Designing a minibinder for a DUF1214 domain-containing protein

Our target is a DUF1214 domain-containing protein from Cytophagaceae.

Here is the target sequence: MKTNPKSTKIWAIGLFFLIGVLAYPQDDNTDNEAIETSSETDQVAQWRQILSGTRLNYFHTYRSSTGGFTRVQKLDLCPQGFYNFYGEASFDMSGPKTESGTWSLQARSGSVQLVLTAENGQPGYFQLGMDNKQNILLGNRSYIPAKTGKYGPVCN

And here is the 65-residue minibinder we start from: SEEEVEAELAALRKEYFARLDAHLDAYDRKIARKGKASRLDNLEFLDQLHGEFKEKERKVREAAQ

Predicted starting complex, target first:
């Protein structure tokens, strides 16, 4: 029996970011929405200050009439320019997934995108935003940021 | 035995979702009332709840081996 290699190390990380996107309710957009409506260069600099040395924590629950699962992701955006990703799902026998690479920011059409380039060179692009719960949006996914403590990044 | 495992996992999911919903409702009410709520407290609850039920899931599957 042949298995489809859809879950290769590279594809699994990209799949986590793409497949797990759900519409997150827009709540409040408060405090340190320091992203000014200014030049694209200023916006990139502002986003770099927000994201550098930050762990983005993601908790998502999918439910259906027959079951469901919770997906947890941790994305460490390190000041040195690399990232570490960790992902897992509860109630699923799949083991945790990890990926590492480099991160950068780029301006696109008056907004800023996070670019994650895995060690094998395939880039992923994620539109940046903030919701009204002071969380960071990567596309439609809402991430809870933390810079220090137990839920902060591990950048060794 | 697989039917028993799935029944136990279904019960765990029901408990997990009830506790998650109660927490998120309380968290959202705090934001509505005060304009914000503690992100650290939210992270601690979500992390603890996830870890607790992941361990319970592991034990259910291990006991069925």
């Amino acid at each position: 029996m042949k298995t489809n290699p859809k879950s290769t190390k590279i594809w699994a990380i990209g799949l986590f970011f793409l497949i797990g996107v759900l519409a997150y309710p827009q709540d409040d957009n408060t405090d340190n929405e320091a992203i000014e409506t200014s030049s694209e260069t200023d916006q990139v600099a502002q986003w770099r200050q927000i994201l550098s040395g930050t762990r983005l924590n993601y908790f998502h629950t999918y439910r259906s009439s027959t079951g469901g699962f919770t997906r947890v992701q941790k994305l460490d955006l390190c000041p040195q320019g690399f990232y570490n990703f960790y992902g897992e799902a509860s109630f699923d026998m799949s083991g945790p997934k990890t990926e590492s690479g480099t991160w950068s920011l780029q301006a696109r059409s008056g907004s800023v995108q996070l670019v994650l380039t895995a060690e094998n060179g395939q880039p992923g692009y994620f539109q940046l935003g903030m919701d009204n719960k002071q969380n960071i949006l990567l596309g439609n996914r809402s991430y809870i940021p933390a810079k220090t403590g137990k839920y902060g990044p591990v950048c060794n | 035995s697989e039917e028993e495992v799935e029944a136990e996992l279904a019960a765990l999911r029901k408990e997990y979702f009830a506790r998650l919903d109660a927490h998120l409702d309380a968290y959202d009410r705090k934001i509505a009332r005060k304009g914000k709520a503690s992100r650290l407290d939210n992270l601690e609850f979500l992390d603890q709840l996830h870890g607790e039920f992941k361990e319970k899931e592991r034990k259910v599957r291990e006991a069925a081996q």

Every structure and binding outcome here is predicted rather than measured.

We begin with two swaps in the binder's second helix, L43N and L46Y. In the parent, our best design so far, L43 nestles against target N57, I144 and Y151, and L46 rests on target F59. The modeled complex suggests that the pair greatly loosens binding. No reliable pose emerges. More polar side chains may suit this largely hydrophobic patch poorly, though we cannot divide the blame.

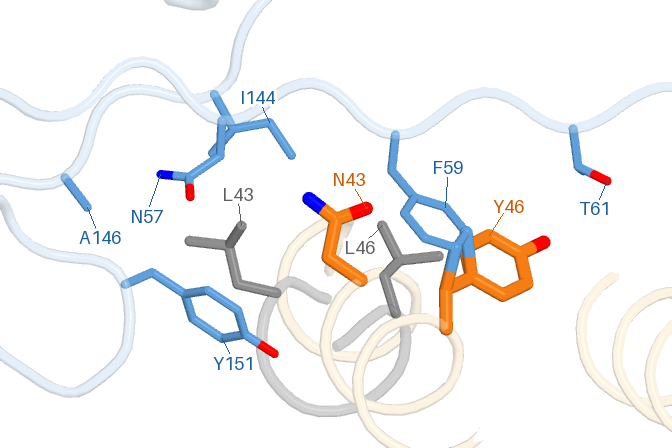
Binder swaps L43N and L46Y, with old side chains gray, new ones orange, and target residues including F59, I144 and Y151 blue. Throughout, dashed lines are the polar contacts of just the one model drawn; the discussion ignores those that don't recur across predictions.

Now take L43Q alone, replacing the same leucine beside target N57, I144 and Y151. Should we make this swap, recognition is predicted to deteriorate sharply. The binder cannot be placed with confidence. Glutamine is close to leucine in size, so the likely trouble is its polar amide, which is costly to bury.

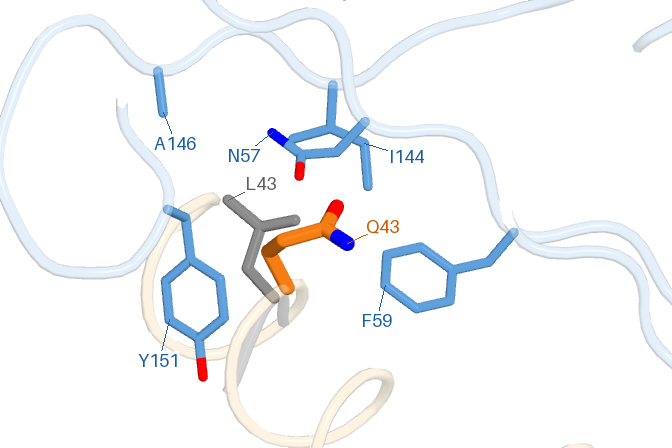
L43Q, laid onto the parent's pose, with target N57, I144 and Y151.

Next come I31Y and R39M. I31, in the binder's first helix, touches target K133, while R39, in the second, hydrogen-bonds to the backbone of target Q134 and lies along I144 and P145. The change is predicted to hurt binding badly. We get no dependable pose. Methionine cannot make arginine's hydrogen bond, but the bulky tyrosine could also be responsible.

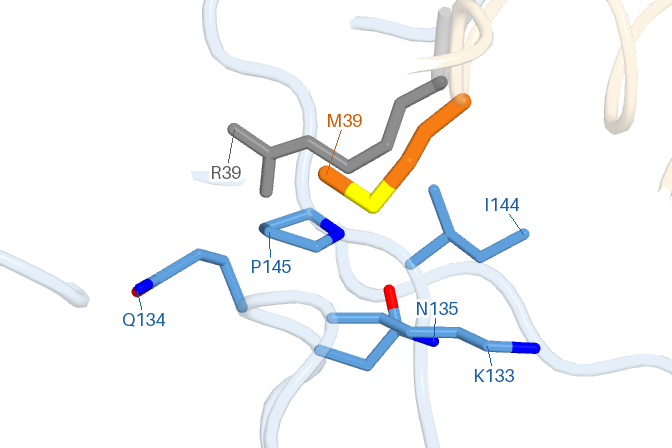
R39M with target Q134, I144 and P145.

This design combines L20E and L43A. Binder L20 meets target T61 from the first helix, and L43 covers the patch around target I144. Its predicted status is affinity greatly diminished versus the parent. The placement is uncertain. Two hydrophobic side chains give way to a charge and a lone methyl group, and either loss might matter.

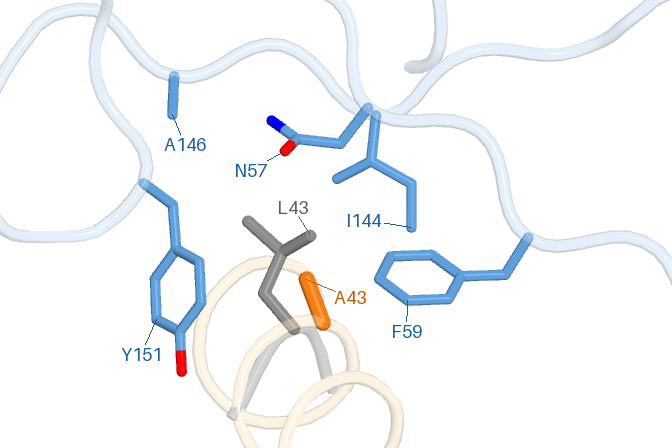
L43A, laid onto the parent's pose, with target N57, I144 and Y151.

Consider L46Y with E57Y. Binder L46 sits on target F59, and E57, farther along the second helix, leans on target F91 and hydrogen-bonds to the backbone of F91 and D92. The thing to know about this pair is that it greatly weakens the predicted interaction. Without a trustworthy pose, we cannot tell whether one tyrosine fits poorly or both do.

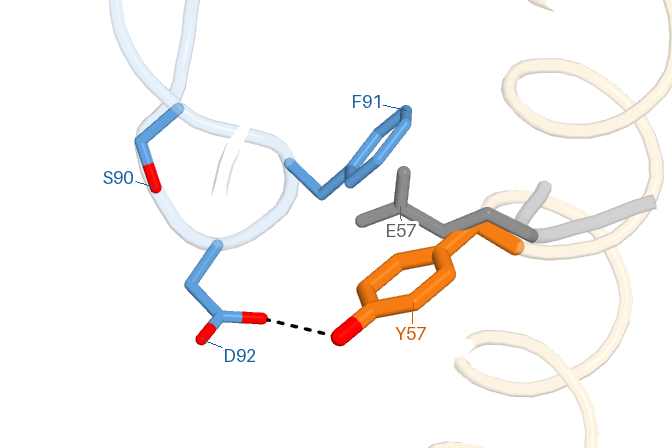
E57Y with target S90, F91 and D92.

D21P replaces a first-helix aspartate that forms a salt bridge with target R63. The modeling suggests that this swap leaves binding far looser than the parent's. No convincing complex forms. Proline removes the charge and also tends to disrupt a helix, so the damage may extend beyond the salt bridge.

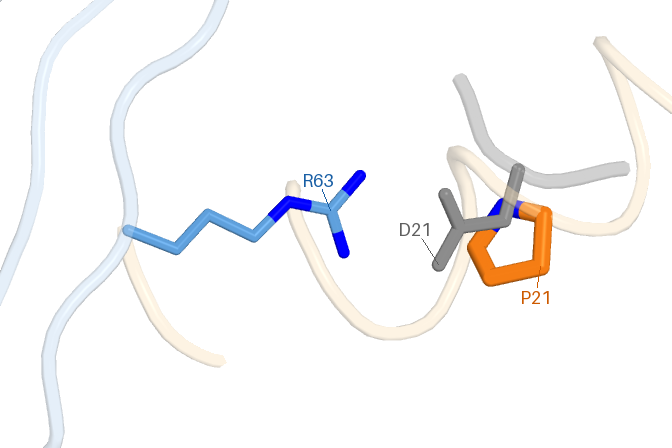
D21P, laid onto the parent's pose, with target R63.

D47E lengthens a second-helix side chain by one carbon. The original aspartate forms a salt bridge with target K150 and both touches and hydrogen-bonds to target Y151. With this swap, we expect recognition to deteriorate. The glutamate still touches Y151, but loses the hydrogen bond and pairs with target K74 instead of K150. Binder R61 also leaves target M93. Reach seems to matter here as well as charge.

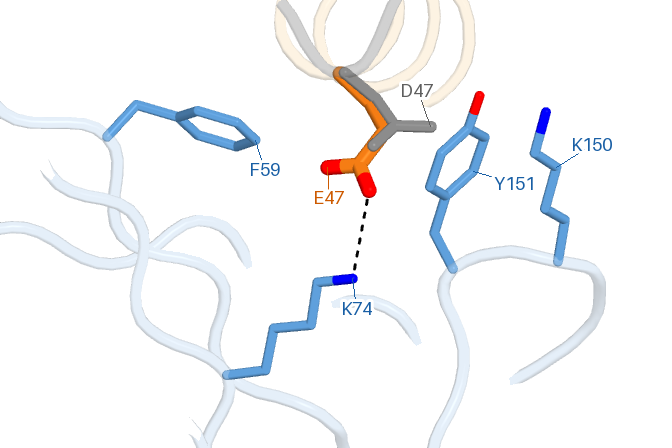
D47E with target K74, K150 and Y151.

Now we have F17Q with K36E. Binder F17, in the first helix, lies across target T61, R63 and G68, while K36 sits in the binder's loop with no lasting target contact. In the prediction, this change hurts binding severely. There is no reliable pose to inspect. Losing the aromatic ring is a plausible cause, although the charge reversal comes with it.

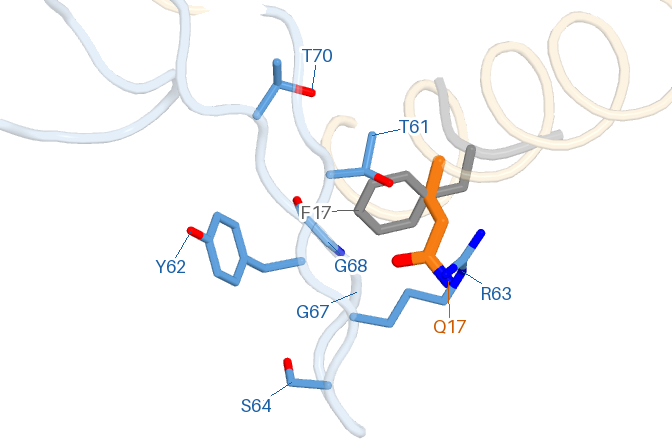
F17Q with target T61, R63 and G68.

L46A trims the binder leucine that rests on target F59. Here the computed affinity is greatly diminished relative to the parent. The binder finds no clear seat, probably because alanine is too short to cover that ring.

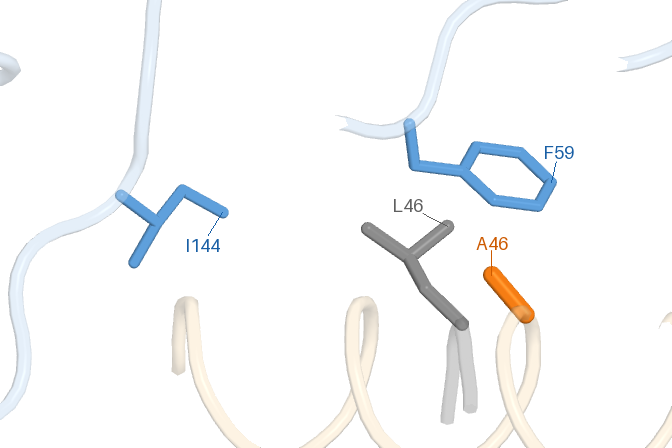
L46A with target F59 and I144.

K36V changes only the binder's loop lysine, which has no steady partner on the target. What to know about this swap is that it leaves the predicted interaction about where it was. Valine finds no steady partner either, which presumably explains the indifference. The starting design remains our parent.

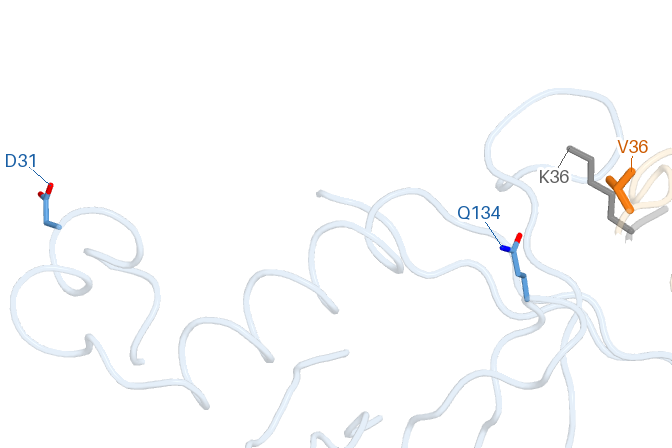
K36V with target D31 and Q134.

Back in the first helix we try R13W. The arginine touches target G67 and F91 and hydrogen-bonds to the backbone of target G68. The modeled complex suggests that this swap tightens binding, and it becomes the parent. Tryptophan spreads across target G67, G68, F69 and T70. Glycines leave the backbone exposed, and a broad, flat ring probably covers it well. Nearby, binder Y16 moves its hydrogen bond from target T70 to T61 and leaves F91. Binder D47 gains contact with target F59, and binder E57 loses its hydrogen bond to target F91.

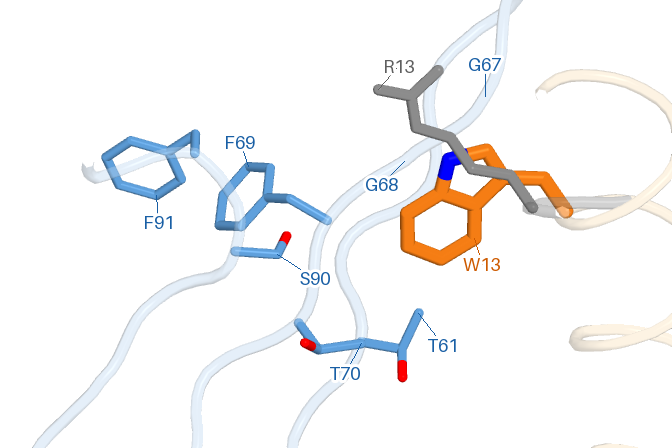
R13W with target G67, G68, F69 and T70.

Carrying W13 forward, we add N42D and L46F in the second helix. N42 only grazes target I144, and L46 rests on target F59. This change is predicted to hurt binding a great deal. Yet both new side chains touch I144, F46 keeps F59, and binder Y27 reaches target K133, although binder D47 loses F59. Setting a charge against an isoleucine may be costly, but these contacts do not settle the cause.

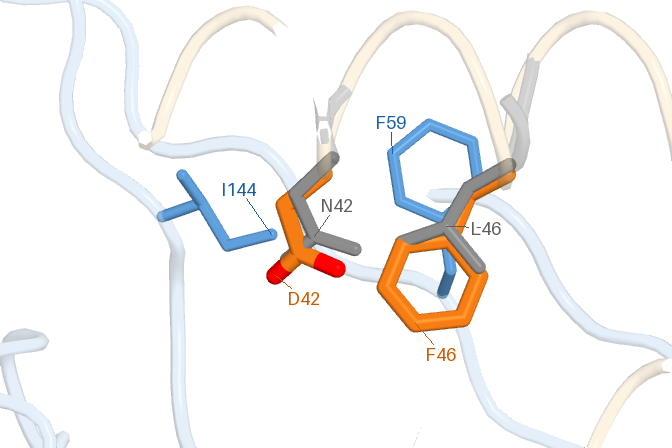
N42D and L46F with target F59 and I144.

E57D shortens a binder glutamate that, in this parent, only brushes target S90. Should we make the swap, recognition is expected to continue essentially unaltered. The aspartate has no steady target contact, so there was apparently little to lose. We keep the parent.

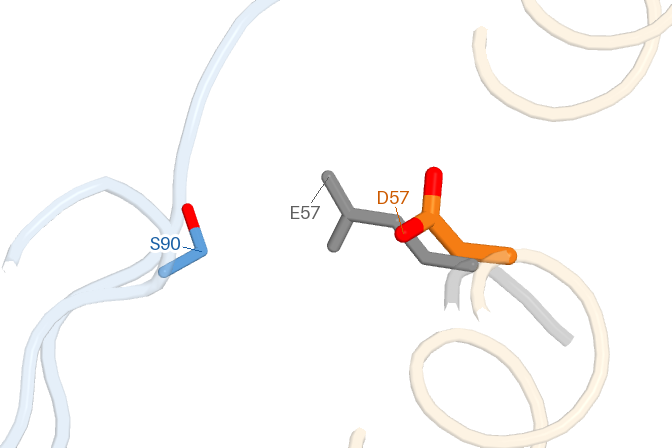
E57D with target S90.

Here is L46F by itself, again replacing the leucine on target F59. The swap hurts predicted binding. Phenylalanine touches both F59 and I144 on the target, while binder D47 again loses F59, so the ring may be crowding its neighbor. The drop is smaller than it was with N42D included, suggesting that the aspartate added a cost in that pair.

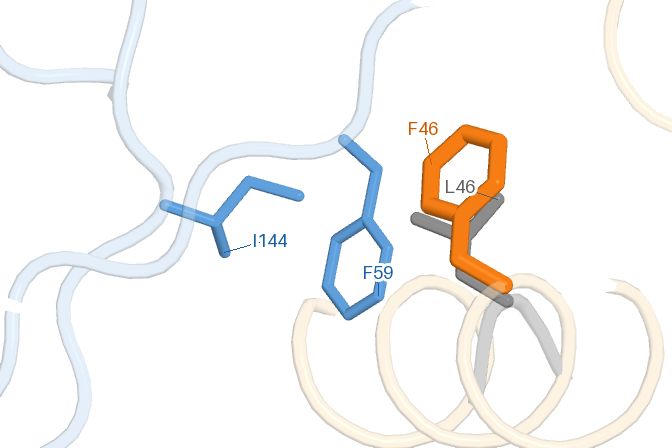
L46F with target F59 and I144.

W13Q replaces the binder tryptophan lying over target G67 through T70. Its predicted status is affinity far below the parent's. Glutamine hydrogen-bonds to the backbone of target G68, as arginine did, and binder E57 regains contact with target F91, but the ring's broad coverage is gone. I infer that covering this stretch is worth more than that hydrogen bond.

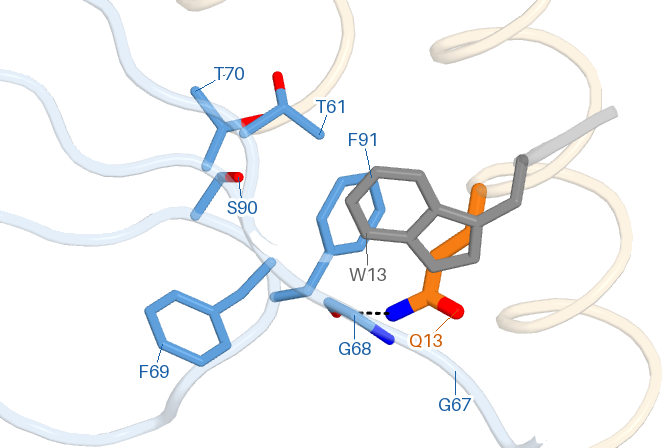
W13Q with target G67, G68, F69 and T70.

Now we pair L46F with E57M. In the parent, L46 sits on target F59 and E57 just skims target S90. The modeled complex suggests that the pair tightens binding, and both swaps join W13 in the new parent. F46 touches target F59 and I144, with binder D47 losing F59 as before. M57 settles against target F91, binder W13 and Y16 now reach that ring too, and binder F17 gains target G68.

Since L46F alone was a setback, methionine makes the difference in this background, probably by completing a hydrophobic cluster around target F91. We have not seen E57M alone, so we cannot say whether F46 now helps or is merely tolerated.

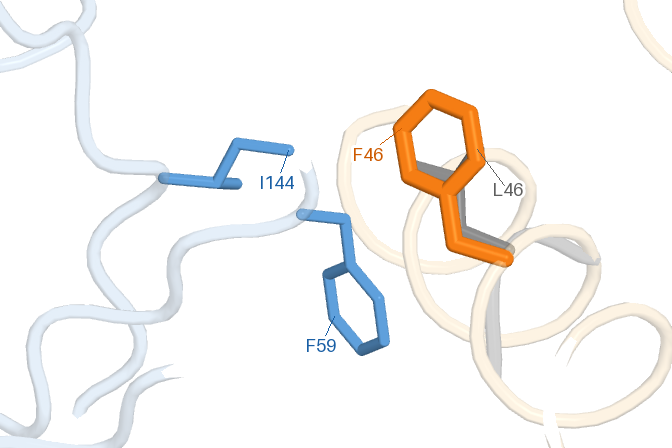
L46F with target F59 and I144.

On this parent we make D47E and H50E. D47 engages target K150 and Y151, and H50, a helical turn away, touches target V72 and F91 and hydrogen-bonds to target E88. With both swaps, recognition is predicted to deteriorate sharply. E47 pairs with target K74 and touches F59 and Y151, while E50 lies against target F59, T70 and V72. Binder K54 and R61 lose target D92 and M93, respectively. Losing the original polar partners while putting charge on a hydrophobic surface may explain it.

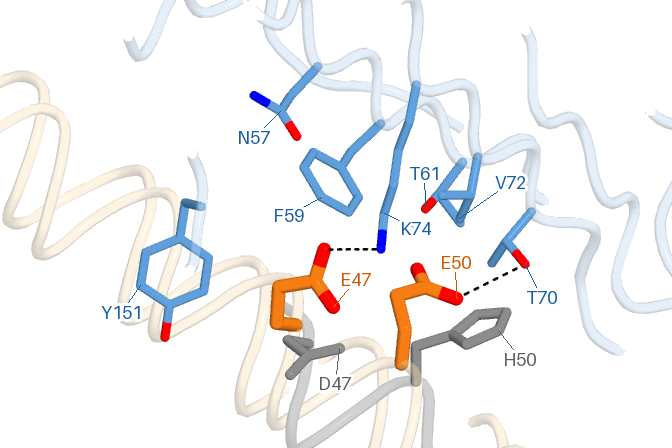
D47E and H50E with target F59, V72, K74 and Y151.

Y16L replaces the first-helix tyrosine that hydrogen-bonds to target T61 and lies against T61, T70 and F91. The change is predicted to hurt binding. Leucine makes no steady target contact, and the binder shifts. Some new contacts form, but binder W13 and H50 both let go of target F91. Tyrosine's reach and hydroxyl probably help hold this region in register.

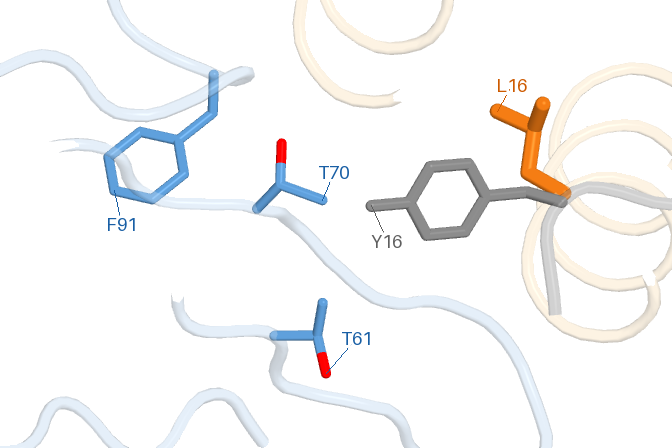
Y16L with target T61, T70 and F91.

Take H50E with E52A, both in the second helix. H50 meets target V72, E88 and F91, while E52 has no steady target contact. The predicted status is affinity diminished versus the parent. E50 hydrogen-bonds to target S90 but sits close to the negative charge of target E88, and binder W13, F17 and K54 lose target T70, G68 and D92, respectively. Both designs with E50 give up histidine's bond to E88, a plausible shared cost, though neither isolates the swap.

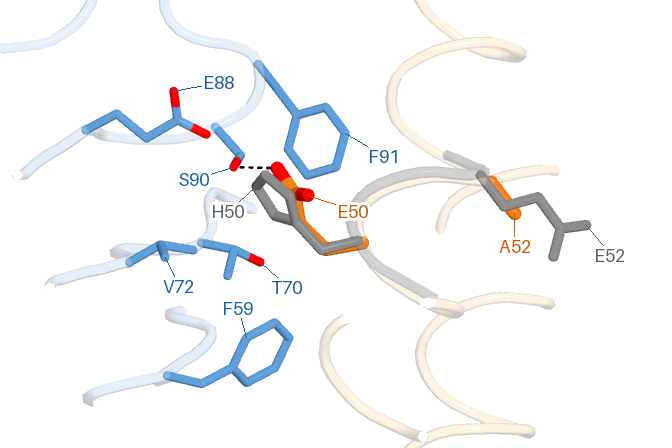
H50E and E52A with target V72, E88, S90 and F91.

Our best design therefore carries R13W, L46F and E57M. It is predicted to bind far better than the start, with a confidently modeled interface.

Here is its sequence: SEEEVEAELAALWKEYFARLDAHLDAYDRKIARKGKASRLDNLEFFDQLHGEFKEKMRKVREAAQ

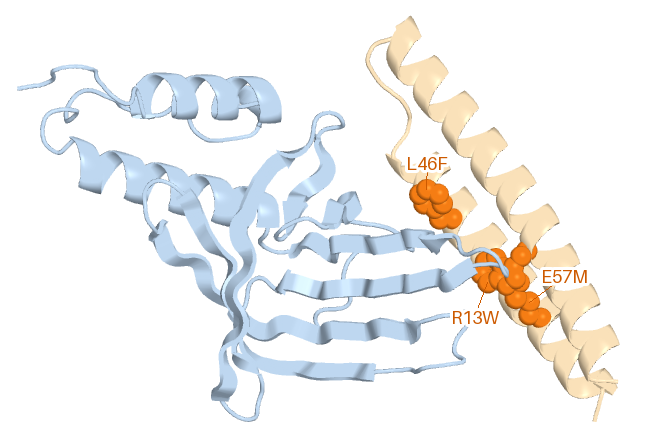
The final complex, with the target pale blue, the binder pale orange, and the side chains changed by R13W, L46F and E57M as orange spheres.

So what does this target want from a binder? The predictions favor covering two patches. At the first, they favor a broad aromatic ring at binder position 13 over target G67 through T70, a tyrosine at 16 reaching target T61, and a flexible, hydrophobic methionine at 57 against target F91. At the second, around target F59, I144 and Y151, they favor leucine at binder position 43 and a sizable hydrophobic residue at 46, where phenylalanine comes out ahead only alongside M57.

Around those patches, the predictions favor keeping the short binder D47 for target K150 and Y151, and binder D21 opposite target R63. Binder F17, R39 and H50 also look worth keeping, though that evidence comes from paired swaps. They disfavor glutamine at binder positions 13 and 43, leucine at 16, alanine at 46, proline at 21, the longer acid at 47, and probably new negative charge at 42 or 50.